Mutating a minibinder against a carboxymuconolactone decarboxylase family protein

The starting design was a 68-residue minibinder with two helices and a short tail, and it had no reliably predicted position on its target, a carboxymuconolactone decarboxylase family protein from Burkholderiales. All structures and outcomes here came from computer prediction, and none was measured in a lab.

Target: MSLRIGETAGRPYRIAETDMTPAQADLVNRIRTGPRKDLPVNMEIWLHSPEFAEVANRFAEYVGHLAPMTRRVKEITILVVAAYWNSAFEWFWHERLGSELGLTSEQLATLKTRQFTRFDNEIEQAAYDLAVGLMEKRNVDDELHRRAVRVLGHQGVSDLVGLIGLYTMVAFSLDFYRVPVPD

Starting binder: STPADRLWAFLLRELKRLEGILKKLQDQLKAEIAADGDPNSPRAKKLQAKIAVLRKKIIKVIEALNFV

This is the structural model for those sequences.
């Protein structure tokens, strides 16, 4: 039986509703009435810092739900981040989304082992190449720069960088609290 | 446990149930194509349609779990 996050094997992070400050309670109410409908684990963690949580929630709503990136581009990028930071929680959920969105088992395997992954879609390949270039190689050469701008546009590049940053913050938070992976 | 915890456990159980059905349908489709060599036969197309509907349902359940 898989246990609810923050209840046993992990480190405690959940704030009981009766212990919330007015700022925390207000933010929780706004999240529950917004696009996310409830707090994911990362927001429960960040709620300890309500001013940070406020800004991070708006950031997450944009890059997660409102940015014009396709669902496949988002999941490819998130899987690069999860593999790089070895975030089992992020991998577990986003591997499942990627699979249901048509990422092949071969693609998921090479993403998991941080081996080169081929996509037949030019936008998906550019997003993947940029994410790897920024995170692993720390070198975006002139060819990749020009291709990323041509294919993704300057907005697309900024949105992708935002997505990488967001899921890096999530990976660190999950690691710090040892958030368990569902079985 | 809270009502939210019970909902989360229900959705995770539902996800695992649906994934099991998906596996069965995928195995049936593979066997059908192996048997007659035609991925476009009426039987294969019917299985593919069932798989497509199930995948959409699985995505909705994953999204309702409101993970990271």
């Amino acid at each position: 039986m898989s246990l609810r996050i923050g209840e046993t094997a992990g480190r405690p992070y959940r704030i009981a509703e009766t212990d919330m400050t007015p700022a925390q309670a207000d933010l929780v109410n706004r999240i529950r009435t917004g696009p996310r409908k409830d707090l994911p684990v990362n927001m429960e963690i960040w709620l300890h810092s309500p001013e940070f949580a406020e800004v991070a929630n708006r950031f997450a709503e944009y890059v997660g739900h409102l940015a014009p990136m396709t669902r496949r581009v988002k999941e490819i990028t998130i899987l690069v981040v999860a593999a790089y930071w070895n975030s089992a929680f992020e991998w577990f959920w986003h591997e499942r989304l990627g699979s249901e969105l048509g990422l092949t088992s071969e693609q998921l395997a090479t993403l998991k082992t941080r081996q080169f992954t081929r996509f037949d879609n030019e936008i998906e390949q550019a997003a993947y190449d940029l994410a790897v270039g920024l995170m692993e190689k720390r070198n975006v050469d002139d060819e990749l720069h020009r291709r990323a701008v041509r294919v993704l546009g300057h907005q697309g590049v900024s949105d992708l960088v935002g997505l990488i940053g967001l899921y890096t913050m999530v990976a660190f938070s999950l690691d710090f609290y040892r958030v368990p992976v569902p079985d | 446990s809270t009502p939210a915890d019970r909902l989360w456990a229900f959705l995770l159980r539902e996800l695992k149930r649906l994934e099991g059905i998906l596996k069965k349908l995928q195995d049936q489709l593979k066997a059908e194509i192996a048997a007659d060599g035609d991925p476009n036969s009426p039987r294969a197309k019917k299985l593919q349609a069932k798989i497509a509907v199930l995948r959409k349902k699985i995505i909705k359940v994953i999204e309702a779990l409101n993970f990271v």

Each step mutated the parent, meaning the best binder so far. The first put histidine in place of Asn66, a tail residue with no assignable contacts. The modelled interface improved greatly, and this design became the parent. His66 lay against the target's Phe89, Trp93 and His94 and hydrogen-bonded to His94, suggesting that a polar ring suited this aromatic patch.

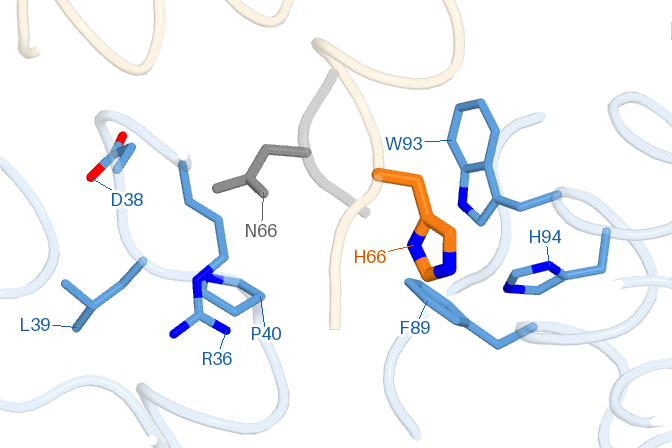
Histidine (orange) in place of Asn66 (gray), with target residues including Phe89, Trp93 and His94 in blue. Each close-up shows one of several predicted models, with close polar atoms joined by dashes; a bond that most other predictions lack is treated as absent in the text.

Step two put serine in place of Arg55, aspartate in place of Glu63 and glutamine in place of Val68. On helix 2, Arg55 and Glu63 had formed salt bridges with target Glu100 and Arg71, while the terminal Val68 touched target Leu166, Tyr167 and Val170. The variant scored far below the parent and could not be placed reliably, leaving the cause unclear.

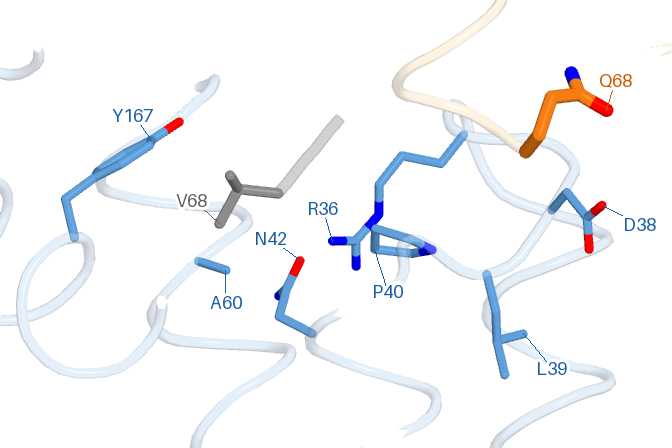
Glutamine in place of Val68, overlaid on the parent's pose, with target Arg36, Pro40 and Tyr167.

Step three tested only glutamine in place of Val68, at that same nonpolar patch. Predicted binding was much worse. Gln68 only grazed target His65, His94 and Tyr167, and binder Arg55 lost its packing against target Glu100. The long polar side chain probably fitted poorly where valine had sat.

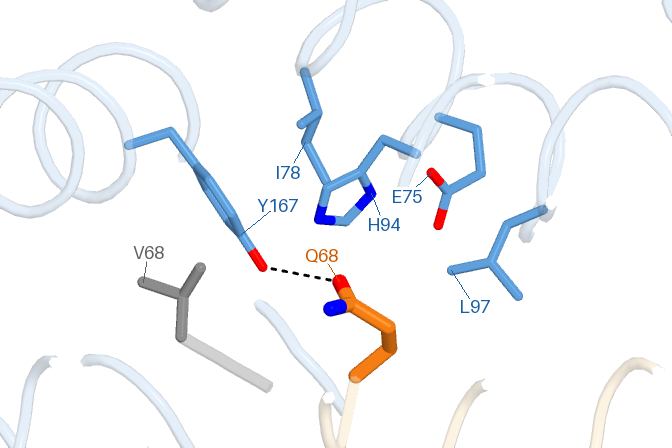
Glutamine in place of Val68, with the parent overlaid on the new pose near target His94 and Tyr167.

Next came histidine in place of Arg55, arginine in place of Ile59 and leucine in place of Phe67. On the target, the first two positions had touched Glu100, the second also Leu101, and the third Arg36 and Pro40. The modelled interface deteriorated sharply, and no dependable pose remained to show which mutation mattered.

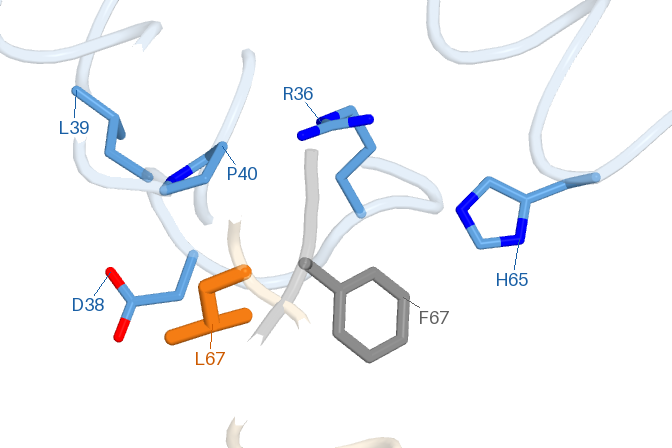
Leucine in place of Phe67, with target Arg36 and Pro40.

Step five isolated serine in place of Arg55, which had paired with target Glu100 and hydrogen-bonded to the backbone of target Ser99. It scored about level with the parent and was not kept. Ser55 hydrogen-bonded to the side chain and backbone of Glu100, perhaps compensating for the lost salt bridge.

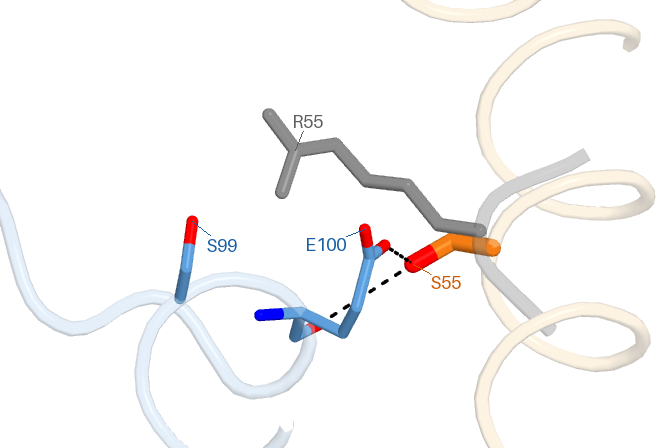
Serine in place of Arg55, with target Ser99 and Glu100.

Step six combined aspartate in place of Glu63, proline in place of Phe67 and asparagine in place of Val68. Their target partners had included Arg71, Pro40 and Tyr167, respectively. The variant was predicted to bind better and became the parent. Asp63 kept the salt bridge, Pro67 rested on target Asp38 and Pro40, and Asn68 hydrogen-bonded to target His65, His94 and Tyr167. Proline may have steadied the tail, though no single mutation could be credited.

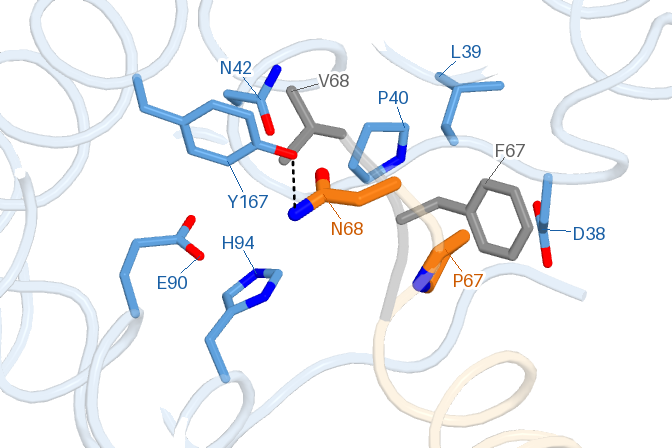
Asparagine in place of Val68 and proline in place of Phe67, with target Asp38, Pro40, His94 and Tyr167.

Leucine in place of Asp63, the partner of target Arg71, followed. This mutation was expected to reduce affinity. Leu63 reached target Leu97, but that nonpolar contact apparently did not make up for the charge pair.

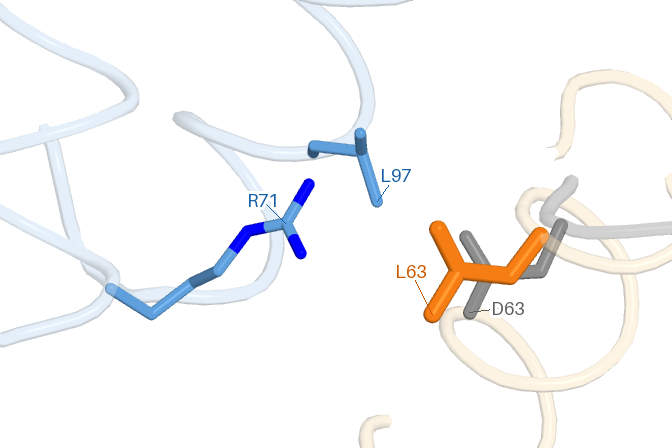
Leucine in place of Asp63, with target Arg71 and Leu97.

Step eight put serine in place of Trp8, glutamate in place of Arg55 and lysine in place of Ala64. Trp8, on helix 1, had covered target Leu3, Ile5 and Trp93, Arg55 had paired with target Glu100, and Ala64 had no regular partner. The result scored below the parent. Neither Ser8 nor Lys64 held a lasting contact, and Glu55 brought negative charge close to Glu100. Lost packing and repulsion were both plausible causes.

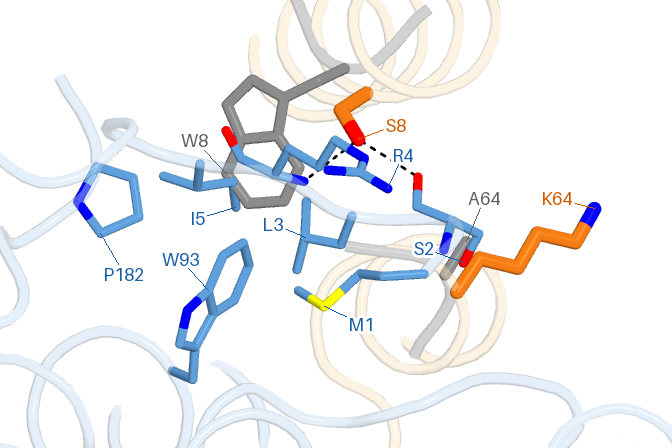
Serine in place of Trp8 and lysine in place of Ala64, with target Leu3, Ile5 and Trp93.

Step nine brought methionine in place of Leu65, histidine in place of Pro67 and aspartate in place of Asn68. Their target contacts had included Trp93, Asp38 and Tyr167, respectively. The modelled interface deteriorated. Met65 stayed on Trp93 and Asp68 gained a salt bridge with target Arg36, but His67 only brushed target Pro40. Losing the proline may have outweighed the new contacts.

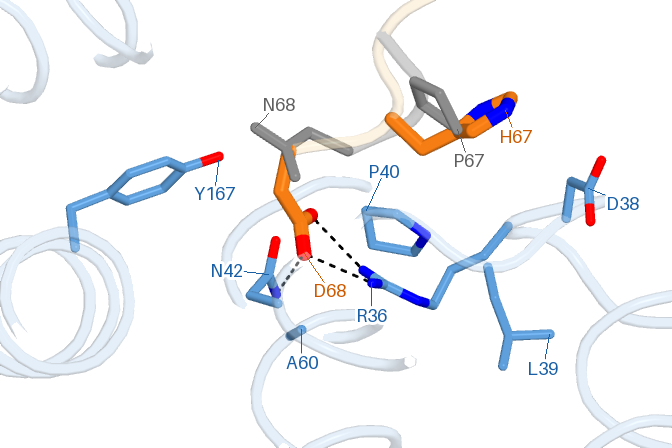
Aspartate in place of Asn68 and histidine in place of Pro67, with target Arg36, Pro40 and Tyr167.

Step ten restored valine in place of Asn68, which had hydrogen-bonded to target His65, His94 and Tyr167. Predicted binding was essentially unchanged, so asparagine stayed. Val68 nestled against target Phe89, His94, Val170 and Leu174, seemingly an even trade of hydrogen bonds for packing. This suggested that the gain in step six owed more to the other two mutations.

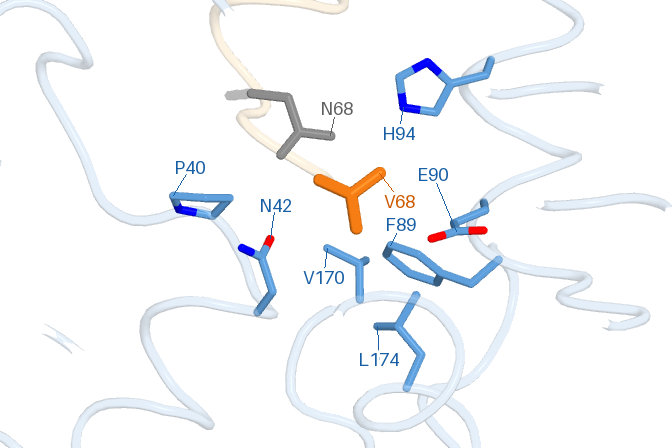
Valine in place of Asn68, with the parent overlaid on the new pose near target Phe89, His94, Val170 and Leu174.

Then came arginine in place of Ile58, which had leaned on target Glu100 from helix 2. The variant was predicted to bind far worse. Arg58 formed a salt bridge with Glu100 but also sat against the positive target Arg96, and binder Ile59 lost touch with target Leu101. Repulsion and disturbed packing likely cost more than the bridge gave.

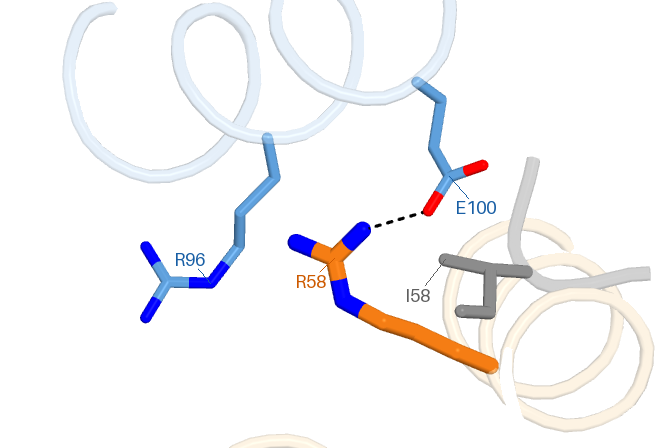
Arginine in place of Ile58, with target Arg96 and Glu100.

Step twelve put arginine in place of Ile59, which had been tucked against target Leu97, Glu100 and Leu101. It scored far below the parent and yielded no trustworthy pose. A long charged side chain was probably a poor match for the two leucines.

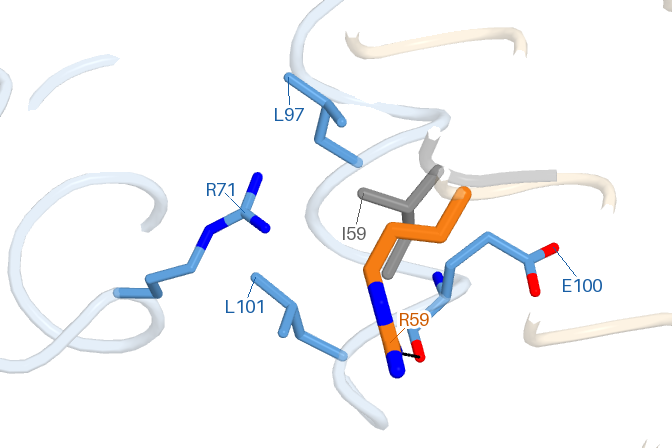
Arginine in place of Ile59, with target Leu97, Glu100 and Leu101.

Back in the tail, leucine went in place of Pro67, the neighbour of target Asp38 and Pro40. The modelled interface deteriorated greatly. Leu67 kept both contacts and added target Leu39, so contacts did not explain the drop. Proline's constraint on the backbone may have been what counted.

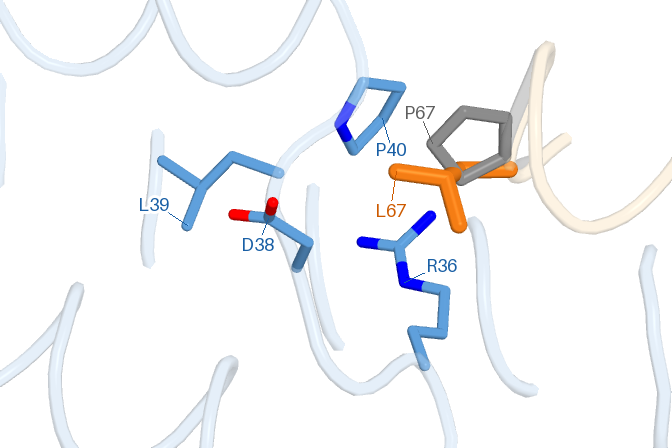
Leucine in place of Pro67, with target Asp38, Leu39 and Pro40.

Step fourteen tried arginine in place of His66, which had sat among target Phe89, Trp93 and His94. Predicted binding worsened. The pose shifted, leaving Arg66 skimming target Arg36 and Pro40 while binder Pro67 moved onto Phe89 and Trp93. Arginine apparently could not fill the aromatic site as the compact ring had.

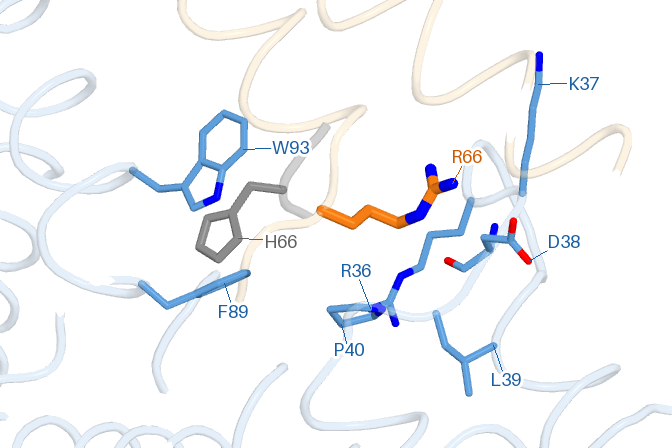
Arginine in place of His66, with target Arg36, Pro40, Phe89 and Trp93.

Step fifteen combined leucine in place of Trp8, asparagine in place of Arg55 and leucine in place of His66. Both rings had touched target Trp93, and Arg55 had paired with target Glu100. The combination was expected to reduce affinity severely, and its placement was uncertain. Removing two rings may have been responsible, but the effects could not be separated.

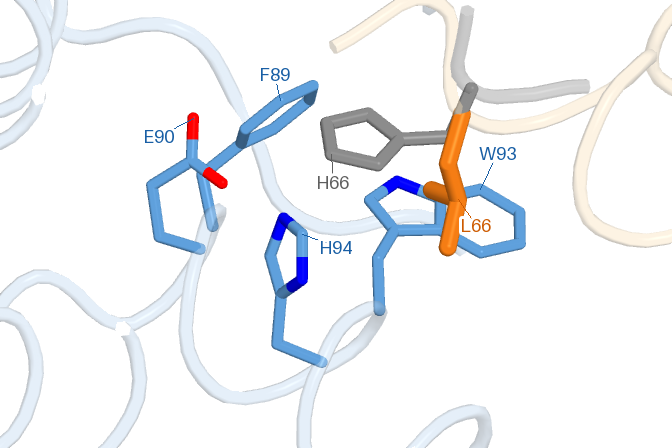
Leucine in place of His66, overlaid on the parent's pose, with target Phe89, Trp93 and His94.

Tyrosine in place of Arg55, again beside target Glu100, came next. The variant scored far below the parent, with no credible pose. Since serine had been tolerated in an earlier parent, the rigid, bulky ring seemed a likelier cause than the missing charge.

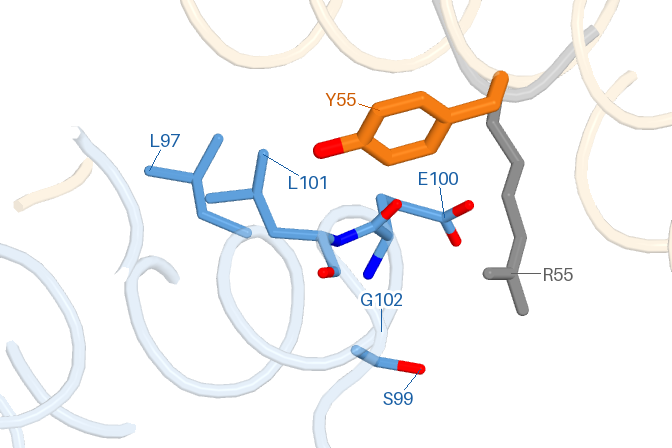
Tyrosine in place of Arg55, overlaid on the parent's pose, with target Ser99, Glu100 and Leu101.

Step seventeen put phenylalanine in place of Leu12, a helix 1 residue in faint contact with target Trp93 and Pro182. The modelled interface improved, and the mutation was kept. Phe12 pressed against target Phe92, Trp93, Pro182 and Asp183, and binder Leu15 now met Trp93 too. The larger ring probably filled space that leucine had left open.

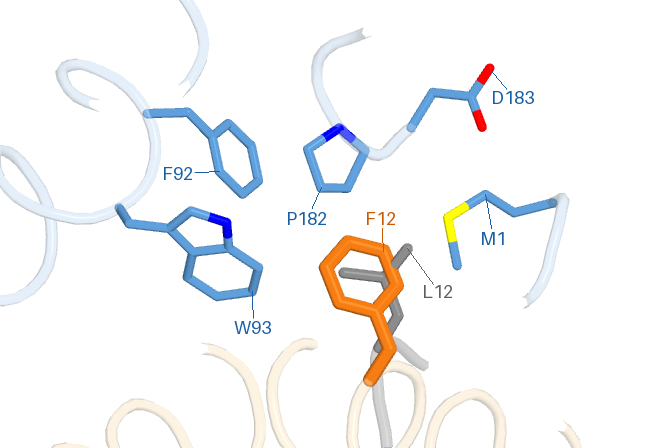
Phenylalanine in place of Leu12, with target Phe92, Trp93, Pro182 and Asp183.

Step eighteen put arginine in place of Phe12, tyrosine in place of Leu22 and valine in place of Arg55. Phe12 had occupied the patch around target Trp93, while Leu22 had just reached target Glu100 and Arg55 had paired with it. The variant was predicted to bind much worse and could not be positioned reliably. Lost aromatic packing was one possible cause among several.

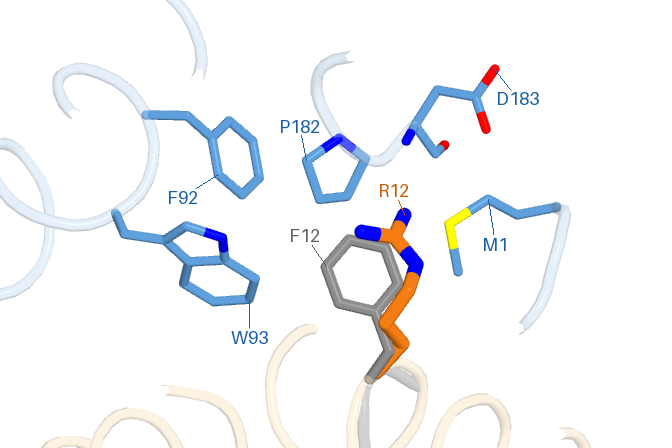
Arginine in place of Phe12, overlaid on the parent's pose, with target Phe92, Trp93 and Pro182.

The best design overall came from step seventeen and carried Phe12, Asp63, His66, Pro67 and Asn68. It scored far above the start, with a confidently predicted interface.

Final binder: STPADRLWAFLFRELKRLEGILKKLQDQLKAEIAADGDPNSPRAKKLQAKIAVLRKKIIKVIDALHPN

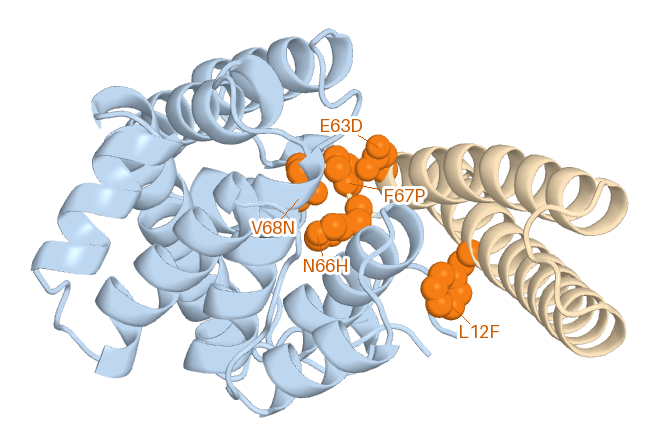
The final complex, with the target pale blue, the binder pale orange and side chains that differ from the start as orange spheres.

The predictions favored a binder that surrounded target Trp93 with aromatic and nonpolar side chains: Trp8, Phe12 and Leu15 on helix 1, and Ile62 and Leu65 on helix 2. In the tail they favored histidine at 66, packing and hydrogen-bonding at target His94, followed by proline at 67 and a compact asparagine or valine at 68. Helix 2 did best with isoleucines at 58 and 59, an acid at 63 facing target Arg71, and arginine or serine at 55 facing target Glu100. The single mutations they argued against were arginine at 58, 59 or 66, tyrosine at 55, leucine at 63 or 67, and glutamine at 68.